User: The target is the crossover junction endodeoxyribonuclease RuvC from Deferribacterales, possibly a single domain of it.

Target sequence: MIILGIDPGLNKTGVGVLKVDNKNLGYLHHFVIKTDPKESLVLRLKEITTGLSDIIKEFQPSYAAVEDIFYSVNIKSAILLGQTRGCIISTLVASGVEVMEYTALQIKKSVVGYGKADKEQVKKMVEMLLKIELRNTLNDASDALACAICLGLNLTNYTFGNLR

Starting binder, an 89-residue minibinder: VEIPDDEGVSEDEAAENASKLFFELLELVEKGKHSREEVEKFLKYVERLRDKAKRSGKAPNRYFVLENQVNILREILAQPDPSNFFRRQ

The two are predicted to dock like this:
């Protein structure tokens, strides 16, 4: 079973691709979809949805996790992120991919073990769990992989009736 | 890294504290400022917490976090020098 983790961002959208085999999570790939801030919102969203659609076509994931944002310090940025998340979720749904949402707190608790983990702790744990190197990788990609790990762990727990 | 006694601490709190100590221990291992015995003692502590989480049947996320820590600590101890776990470049 193939799953995606997605770190939405109008400038940079991270996508992590994992394989789930029973109780094992395997790394397949990661992407960062970049847009040009000098382009119109419409063109930037088209780049994101086109890039995501290509990834869906290549890997045919069954599930995707999208990071849920409760950040509202800047109203304009919050609206743009909401539009970006909406396009990402709509693209996934239209492709028949089942969508889950996790907060940063939930992702960090699942991957690291506590919600106030910093970016380097998350990256290090992603590297150790997936047995990959992310030294020169954008945080958007490592955050997307962490989101995918969170989804994979929840799927193995709930789908197979583990500790319940 | 000192092993806490966990008296009066919930299983959720103990697991969160263990996760923080886990990263402190990893930093020491990465810098070569650890002993193999220190890693072994911490592994036994985390195994105890994991086994408690499994027996409760109510803590799937806590169990998987602790199980991941157990597996990583075992891989570290499998190295002739535990610091080599971090020097795979």
């Amino acid at each position: 079973m193939i799953i995606l983790g997605i770190d939405p961002g109008l400038n940079k959208t991270g996508v992590g691709v994992l394989k789930v085999d029973n109780k094992n999570l395997g790394y397949l790939h990661h992407f960062v979809i970049k847009t040009d801030p000098k382009e119109s919102l419409v063109l930037r969203l088209k780049e994101i949805t086109t890039g995501l659609s290509d990834i869906i076509k290549e890997f045919q994931p069954s599930y995707a996790a999208v990071e849920d944002i409760f950040y509202s310090v800047n109203i304009k940025s919050a609206i743009l992120l909401g539009q970006t998340r909406g396009c990402i979720i709509s693209t996934l749904v239209a492709s028949g991919v089942e969508v889950m949402e996790y907060t940063a707190l939930q992702i960090k608790k699942s991957v690291v073990g506590y919600g106030k983990a910093d970016k380097e702790q998350v990256k290090k744990m992603v590297e150790m769990l997936l047995k990959i190197e992310l030294r020169n990788t954008l945080n958007d990609a490592s955050d997307a992989l962490a989101c995918a790990i969170c989804l994979g762990l929840n799927l193995t727990n709930y789908t197979f009736g583990n500790l319940r | 890294v000192e092993i806490p006694d966990d008296e009066g601490v919930s299983e959720d709190e103990a697991a969160e504290n263990a996760s923080k100590l886990f990263f402190e221990l990893l930093e020491l291992v990465e810098k070569g400022k650890h002993s193999r015995e220190e890693v072994e003692k911490f592994l036994k502590y985390v195994e105890r917490l994991r086994d408690k989480a499994k027996r409760s049947g109510k803590a799937p996320n806590r169990y998987f976090v602790l199980e991941n820590q157990v597996n990583i600590l075992r891989e570290i101890l499998a190295q002739p020098d535990p610091s080599n776990f971090f020097r795979r470049q």

The structures here are computed, and so is every effect on binding, judged from how a structure prediction model rated the interface; nothing has been measured.

The first design puts tryptophan in place of Gly57, in the loop between the binder's helices 2 and 3, and isoleucine in place of Phe85, on helix 4. How does it compare with the starting template?

Expert: The pair is predicted to be deleterious. In the template, Phe85 packs against the target's Met128, while Gly57 only grazes the target's Leu163 and Arg164. In the new model Ile85 scarcely reaches Met128, and Trp57, despite its size, settles on nothing in the target. A likely reason is that isoleucine, smaller and not aromatic, covers Met128 less well, but the two substitutions are not separated here. The starting sequence remains the template.

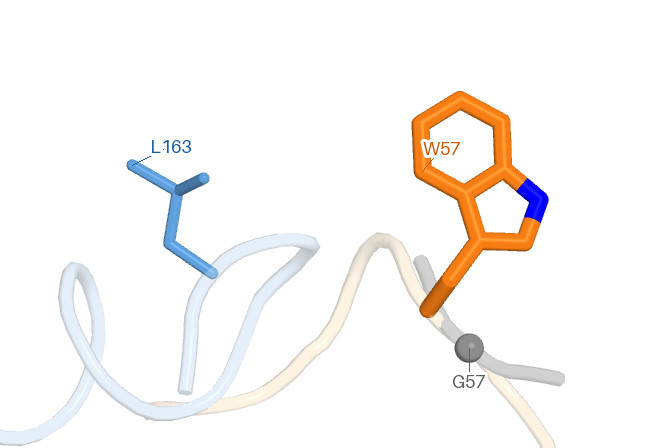
Tryptophan in place of the binder's Gly57, with the old side chain in gray, the new one in orange and the target's Leu163 in blue. Only one of the repeated predictions is pictured each time, with dashes for its possible hydrogen bonds; the text follows the consensus of the predictions, so the two can differ.

User: Next, from that same template, methionine replaces Leu26 on helix 1 and histidine replaces Ile72 on helix 3. What happens?

Expert: Predicted binding is greatly reduced. Leu26 packs on the target's Met128 and Ile72 on its Met125 and Met128. After the change, Met26 has no lasting contact with the target, and His72 keeps only Met128. The whole binder also shifts in the model: Phe22 trades Met125 for Met128, Phe85 loses Met128, and Phe64 gains the target's Leu129. Histidine is more polar than isoleucine, which may suit this methionine-rich surface poorly, though the pair does not show which substitution does the harm. The template is unchanged.

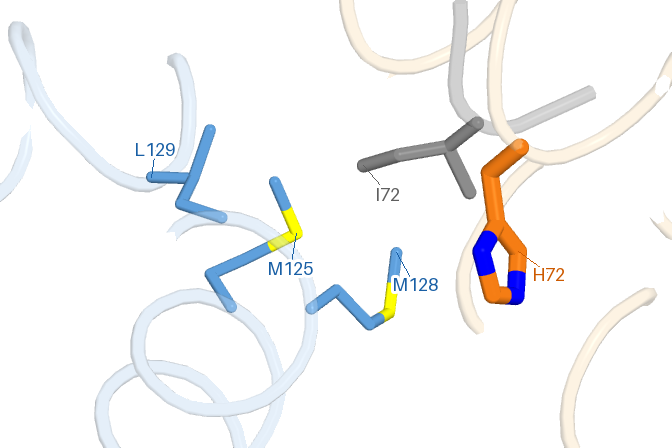
Histidine in place of the binder's Ile72, beside the target's Met125, Met128 and Leu129.

User: Now two more changes on helix 1: arginine in place of Lys20 and methionine in place of Phe23.

Expert: This design is favored by the calculation, with a plain improvement. Arg20 stays packed on the target's Tyr114, just as Lys20 was. Phe23 touches the target's Val112, Gln121, Lys124 and Met125; Met23 keeps all of these except Lys124 and adds Tyr114. Elsewhere, Ile72 loses its contact with Met125. Both substitutions preserve the character of the side chain, one positive and the other hydrophobic, which may be why the contacts largely survive. The gain belongs to the pair, since neither is tested alone. Arg20 and Met23 are both carried into the new template.

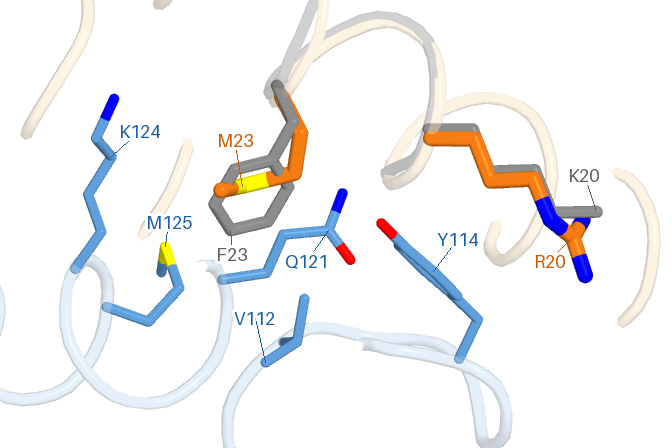
Methionine in place of Phe23 and arginine in place of Lys20 on the binder, with the target's Val112, Tyr114, Gln121, Lys124 and Met125.

User: Starting from that new template, what does asparagine in place of Met23 do on its own?

Expert: It is predicted to be strongly deleterious. Met23 lies against the target's Val112, Tyr114, Gln121 and Met125. Asn23 makes only slight contact with the first three and none with Met125. Asparagine is shorter and polar, so it probably cannot replace the hydrophobic cover that methionine gives. Because this is a single substitution, the loss can be assigned to position 23. Met23 stays in the template.

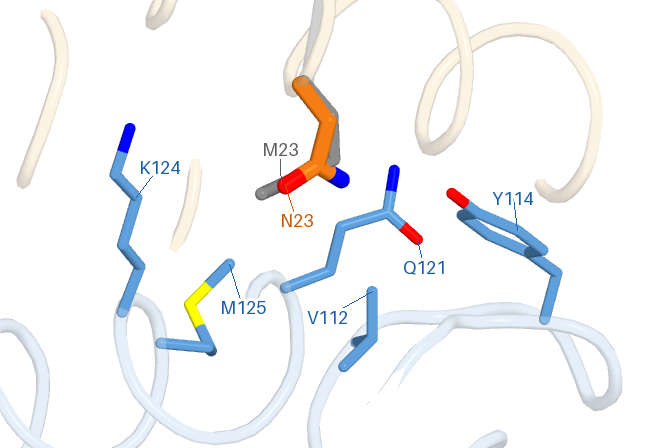
Asparagine in place of the binder's Met23, near the target's Val112, Tyr114, Gln121, Lys124 and Met125.

User: The following design again puts methionine in place of Leu26, this time together with leucine in place of Phe64 on helix 3. Is that any different?

Expert: Yes, predicted affinity increases. Met26 now packs on the target's Met128, as Leu26 did. Phe64 rests on the target's Asn157 and Phe160; Leu64 keeps Asn157 and exchanges Phe160 for Leu153. Around them, Phe22 gains Met128, Met23 moves from Met125 to Met128, and Ile72 regains Met125. One inference is that position 26 accepts either hydrophobic side chain as long as it reaches Met128. How much each substitution contributes is not resolved. Both Met26 and Leu64 join the template.

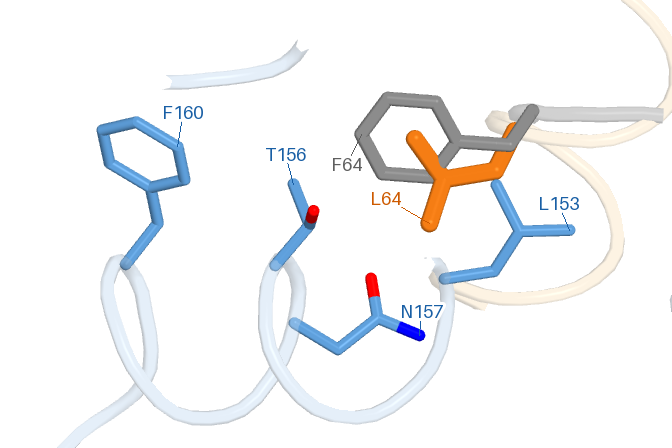
Leucine in place of the binder's Phe64, close to the target's Leu153, Thr156, Asn157 and Phe160.

User: With those in place, consider aspartate for Glu27, also on helix 1.

Expert: The substitution is predicted to be neutral. Glu27 has no lasting contact with the target, whereas Asp27 forms a salt bridge with the target's Lys124. That looks like a gain, yet the prediction hardly moves. Lys124 is already paired with the binder's Glu30, so a second acid may add little. The template keeps Glu27.

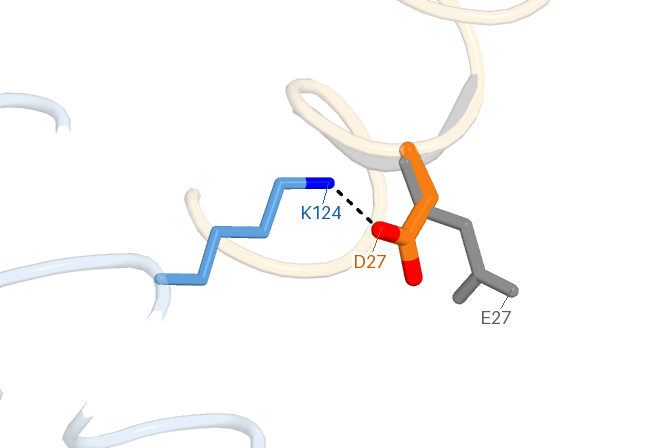
Aspartate in place of the binder's Glu27, facing the target's Lys124.

User: What about histidine in place of Asn61, near the start of helix 3?

Expert: Predicted binding is essentially unchanged. Asn61 hydrogen-bonds to the target's Ser110, and His61 makes no lasting contact at all. Losing the bond without a penalty suggests that this single polar contact carries little weight in the prediction. Asn61 is retained.

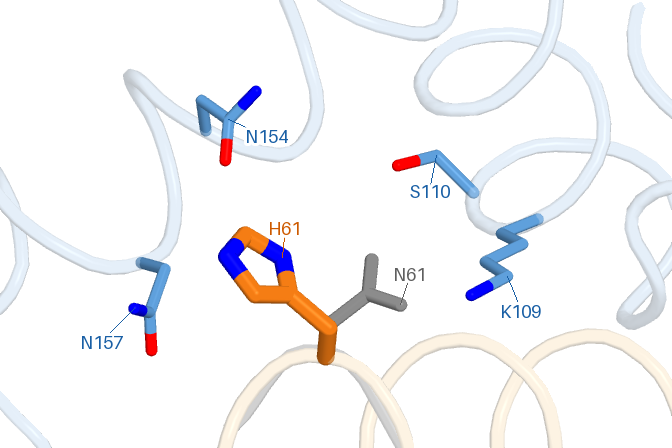
Histidine in place of the binder's Asn61, with the target's Lys109, Ser110, Asn154 and Asn157.

User: Back on helix 1, methionine replaces Phe22.

Expert: This one is disfavored by the calculation. Phe22 packs on both Met125 and Met128 of the target; Met22 holds neither. Leu64, over on helix 3, also loses its contact with the target's Asn157. The broad aromatic ring of phenylalanine is probably what covers the two methionines, and the slimmer methionine side chain does not take over that role. The template keeps Phe22.

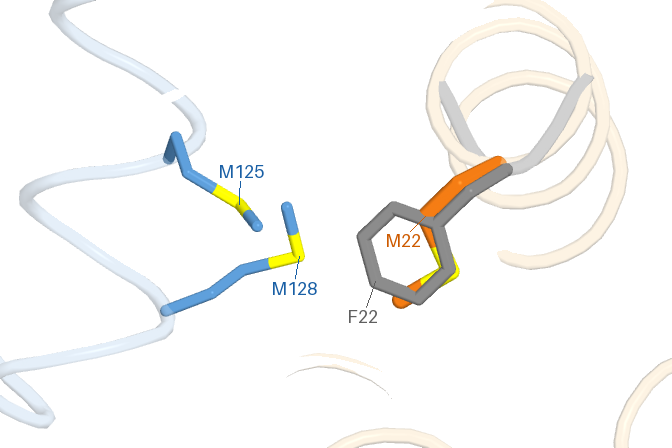
Methionine in place of the binder's Phe22, next to the target's Met125 and Met128.

User: And aspartate in place of Glu11, close to the start of helix 1?

Expert: It is predicted to make no real difference. Neither Glu11 nor Asp11 has a lasting contact with the target, and both are negatively charged. With the charge kept and no contact at stake, a flat result is what one would expect. Glu11 stays.

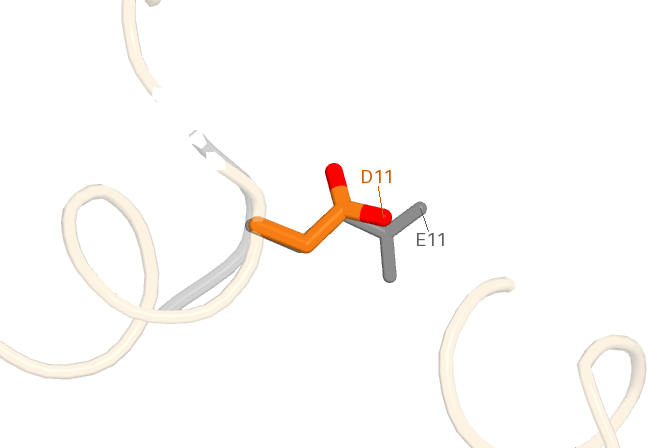
Aspartate in place of the binder's Glu11, where no target residue lies close enough to be drawn.

User: The next design returns to two interface positions: isoleucine in place of Met23 and glutamine in place of Glu30, both on helix 1.

Expert: Predicted affinity decreases. In the current template Met23 spreads over the target's Val112, Tyr114, Gln121, Lys124 and Met128, while Ile23 packs only on Met125. At position 30, the salt bridge to the target's Lys124 becomes a hydrogen bond, because glutamine is polar but uncharged. Ser19 gains a hydrogen bond to the backbone of Val112, and Ile72 loses Met125. Isoleucine is hydrophobic but shorter than methionine, so its smaller reach may matter; the weaker pairing with Lys124 may matter too, and the design cannot divide the blame. The template stands.

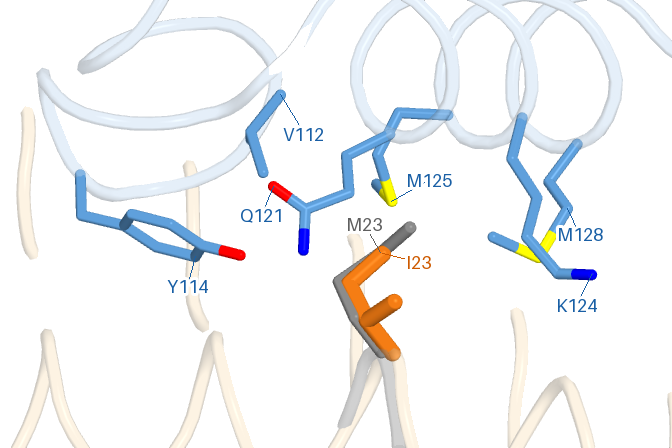
Isoleucine in place of the binder's Met23, among the target's Val112, Tyr114, Gln121, Lys124, Met125 and Met128.

User: Then two charge reversals on the same helix: aspartate in place of Arg20 and arginine in place of Glu30.

Expert: Together they are predicted to be severely deleterious. Arg20 packs on the target's Tyr114, which Asp20 only brushes. Glu30 has its salt bridge with the target's Lys124, and Arg30 has no lasting contact. Glu27 steps in with a salt bridge to Lys124, and Ser19 hydrogen-bonds to the backbone of Val112, but Met23 loses Tyr114. A positive side chain at position 30 faces a positive lysine, so repulsion is a reasonable suspect, alongside the shorter side chain at position 20. The two effects are not isolated. Arg20 and Glu30 remain.

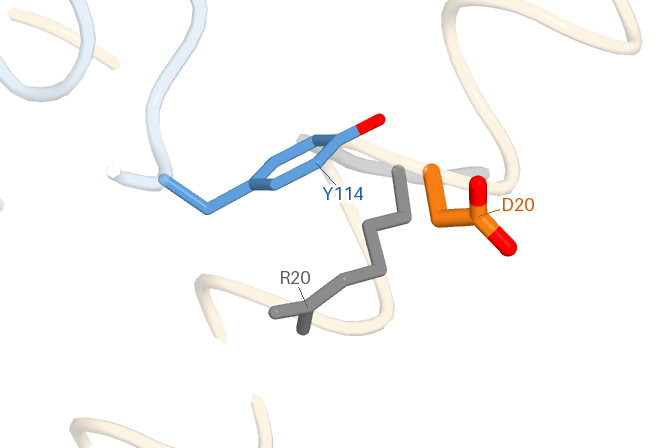
Aspartate in place of the binder's Arg20, beside the target's Tyr114.

User: Moving to the other end of the chain, phenylalanine replaces Arg88, in the loop after helix 4.

Expert: Predicted binding is improved. Arg88 has no lasting contact with the target, but Phe88 packs against Glu127, Met128, Lys131, Ile132 and Glu133. A large hydrophobic ring where the old side chain was idle plausibly extends the buried surface. This is a single substitution, so the gain can be credited to it. Phe88 enters the template.

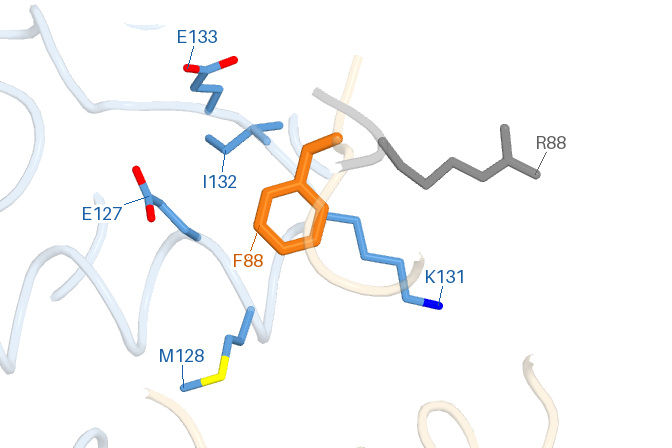
Phenylalanine in place of the binder's Arg88, against the target's Glu127, Met128, Lys131, Ile132 and Glu133.

User: With Phe88 present, what does isoleucine in place of Phe85 do by itself?

Expert: It is predicted to be deleterious. Phe85 packs on the target's Met128, and Ile85 loses that contact. This fits the earlier design in which the same substitution came with Trp57, and here it stands alone. The smaller, non-aromatic side chain again seems unable to cover Met128. Phe85 is kept.

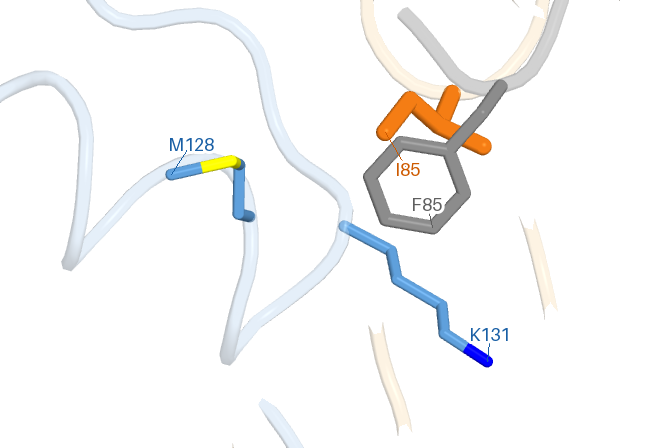
Isoleucine in place of the binder's Phe85, near the target's Met128 and Lys131.

User: Phenylalanine was also modelled in place of Lys58, in the loop before helix 3. How does that fare?

Expert: The calculation rates it about level with the template. Lys58 has no lasting contact, while Phe58 packs on the target's Arg164, and Asn61 gains a hydrogen bond to Ser110. Against that, Tyr63 loses its packing on the target's Phe160. The gains and the loss may offset each other, so new contact alone does not guarantee a better prediction. Lys58 stays.

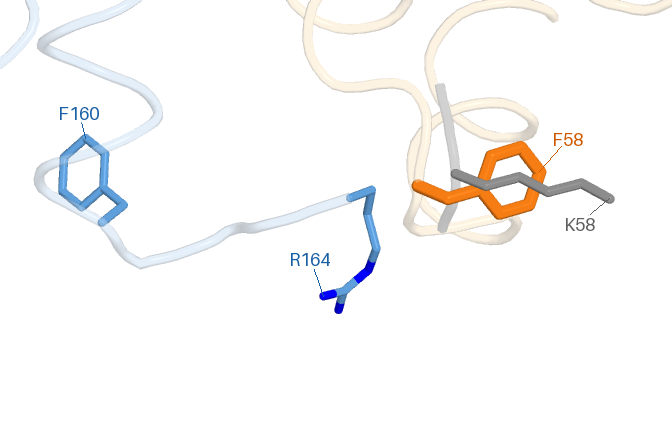
Phenylalanine in place of the binder's Lys58, near the target's Phe160 and Arg164.

User: Its neighbor Gly57 comes up again, now with alanine in its place.

Expert: Predicted affinity holds steady. Neither Gly57 nor Ala57 has a lasting contact with the target, and alanine adds only a small methyl group. The likeliest reading is that so small a change, away from any firm contact, has little to act on. The template keeps Gly57.

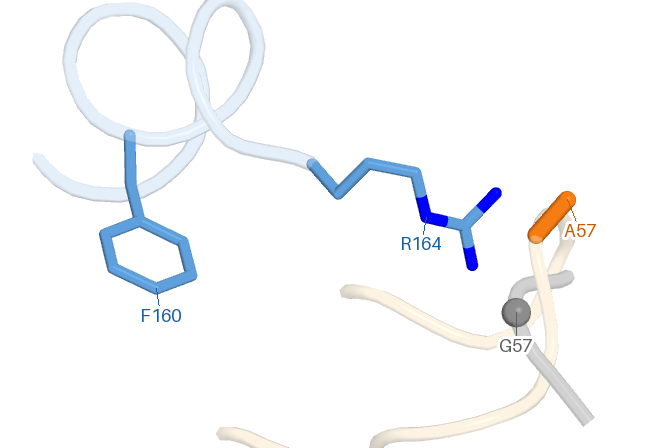
Alanine in place of the binder's Gly57, with the target's Phe160 and Arg164.

User: What of arginine in place of Lys54, on helix 2, combined with isoleucine in place of Leu64, on helix 3?

Expert: The combination is predicted to be neutral. Lys54 just grazes the target's Phe160, and Arg54 has no lasting contact. Leu64 touches the target's Leu153 lightly, whereas Ile64 packs on both Leu153 and Asn157. Tyr63, however, loses Phe160. Both substitutions are conservative, in charge and in hydrophobicity respectively, which may explain the small effect, although opposing effects within the pair cannot be excluded. Lys54 and Leu64 remain.

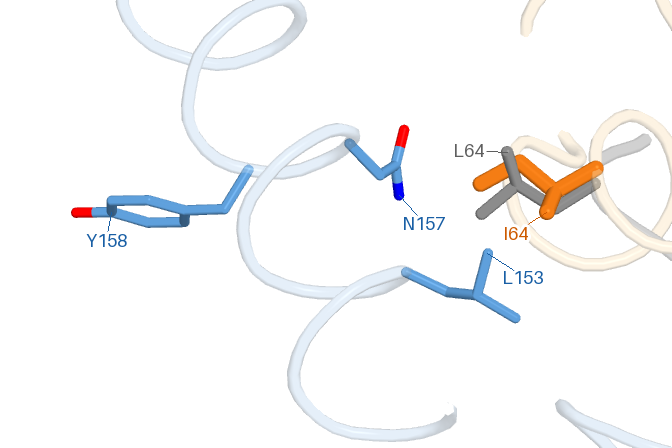
Isoleucine in place of the binder's Leu64, close to the target's Leu153, Asn157 and Tyr158.

User: And leucine in place of Pro60, at the start of helix 3?

Expert: Predicted binding is again about the same. Pro60 packs on the target's Phe160; Leu60 loses it and only skims Asn162. Tyr63 lets go of Phe160 as well. Contacts are lost with no matching penalty, so the packing on Phe160 appears to count for little in the prediction. Pro60 is retained.

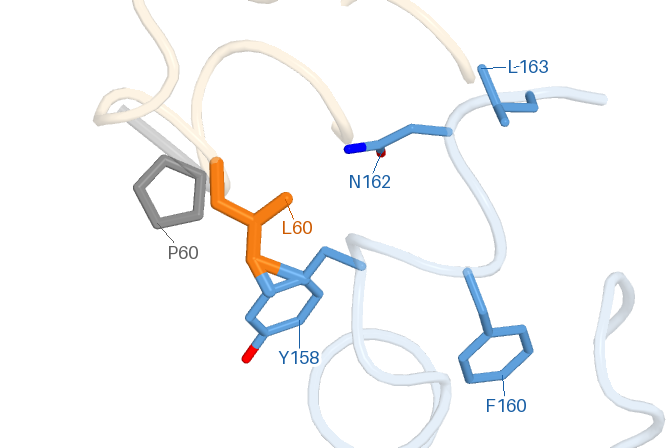
Leucine in place of the binder's Pro60, with the target's Tyr158, Phe160, Asn162 and Leu163.

User: One more design pairs asparagine in place of Met23 with tryptophan in place of Phe86, on helix 4.

Expert: It is strongly disfavored by the calculation. Met23 gives up its broad packing on the target's Val112, Tyr114, Gln121, Lys124 and Met128, leaving Asn23 with faint contact to Val112 and Tyr114. Phe86 packs on Met128, which Trp86 hardly meets. Phe88 also loses Met128, and Tyr63 loses Phe160. Asparagine at position 23 is heavily penalized on its own in the earlier template, so its short, polar side chain is probably a large part of the problem; whether tryptophan adds to it is not shown. The template is unchanged.

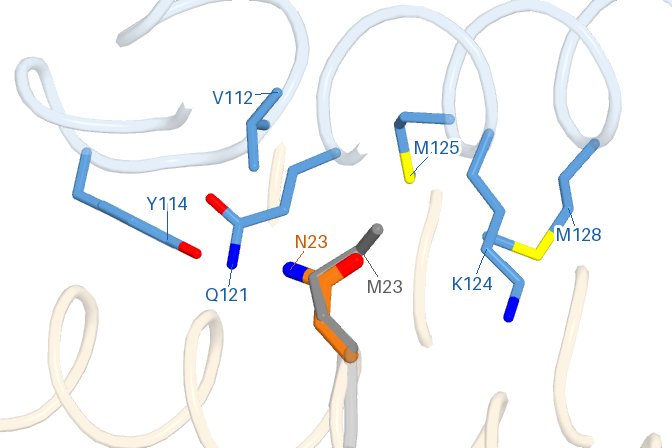
Asparagine in place of the binder's Met23, surrounded by the target's Val112, Tyr114, Gln121, Lys124, Met125 and Met128.

User: Which design is the overall best, then, and how does it differ from the start?

Expert: The best is the template that gained Phe88. It carries five substitutions relative to the start: arginine for Lys20, methionine for Phe23, methionine for Leu26, leucine for Phe64 and phenylalanine for Arg88. Its predicted binding is far better than that of the starting design, and the modelled interface is confident. Whether it binds in reality is unknown.

Final binder: VEIPDDEGVSEDEAAENASRLFMELMELVEKGKHSREEVEKFLKYVERLRDKAKRSGKAPNRYLVLENQVNILREILAQPDPSNFFRFQ

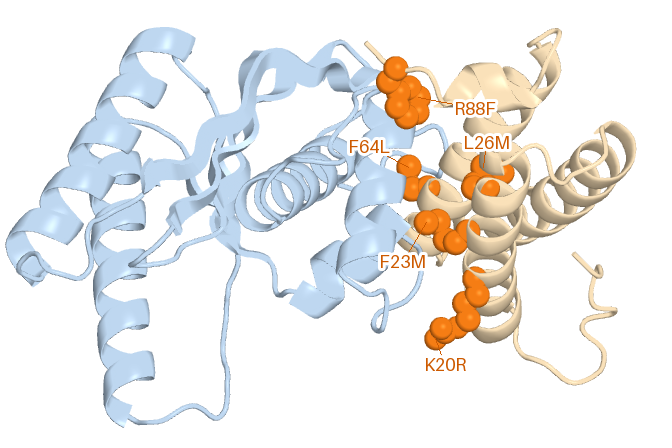
The whole modelled complex, with the target in pale blue, the binder in pale orange and the side chains that differ from the start as orange spheres.

User: What does this target want from a binder?

Expert: The predictions favor a hydrophobic face built around the target's Met125 and Met128. Position 22 needs phenylalanine rather than methionine, and position 85 phenylalanine rather than isoleucine. Position 88 also rewards phenylalanine, which reaches from Glu127 to Glu133. Position 26 suits methionine in the best design, although the same residue appears in a poor one alongside His72. That poor result also counsels caution about histidine at position 72, without proving it harmful.

Position 23 is the most sensitive one tested. It wants a long hydrophobic side chain, and methionine serves it well across Val112, Tyr114 and Gln121. Asparagine there is heavily penalized, and isoleucine appears only in a weaker design that also changes Glu30.

Charge matters around this core. The predictions are consistent with a positive side chain at position 20, against Tyr114, and an acid at position 30, paired with Lys124. Neither is tested alone, so these preferences are tentative. Glu75 forms a similar salt bridge with the target's Lys131, but no design varies it.

Other positions are forgiving: aspartate at 11 or 27, histidine at 61, alanine at 57, phenylalanine at 58 and leucine at 60 all leave the prediction about where it was. What to avoid, then, is a small polar residue at position 23, the loss of the aromatic rings at 22 and 85, and, more tentatively, a positive charge facing Lys124. An added contact is worth most when it extends the hydrophobic core, as Phe88 does, and extra contacts at the edges should not be assumed to help.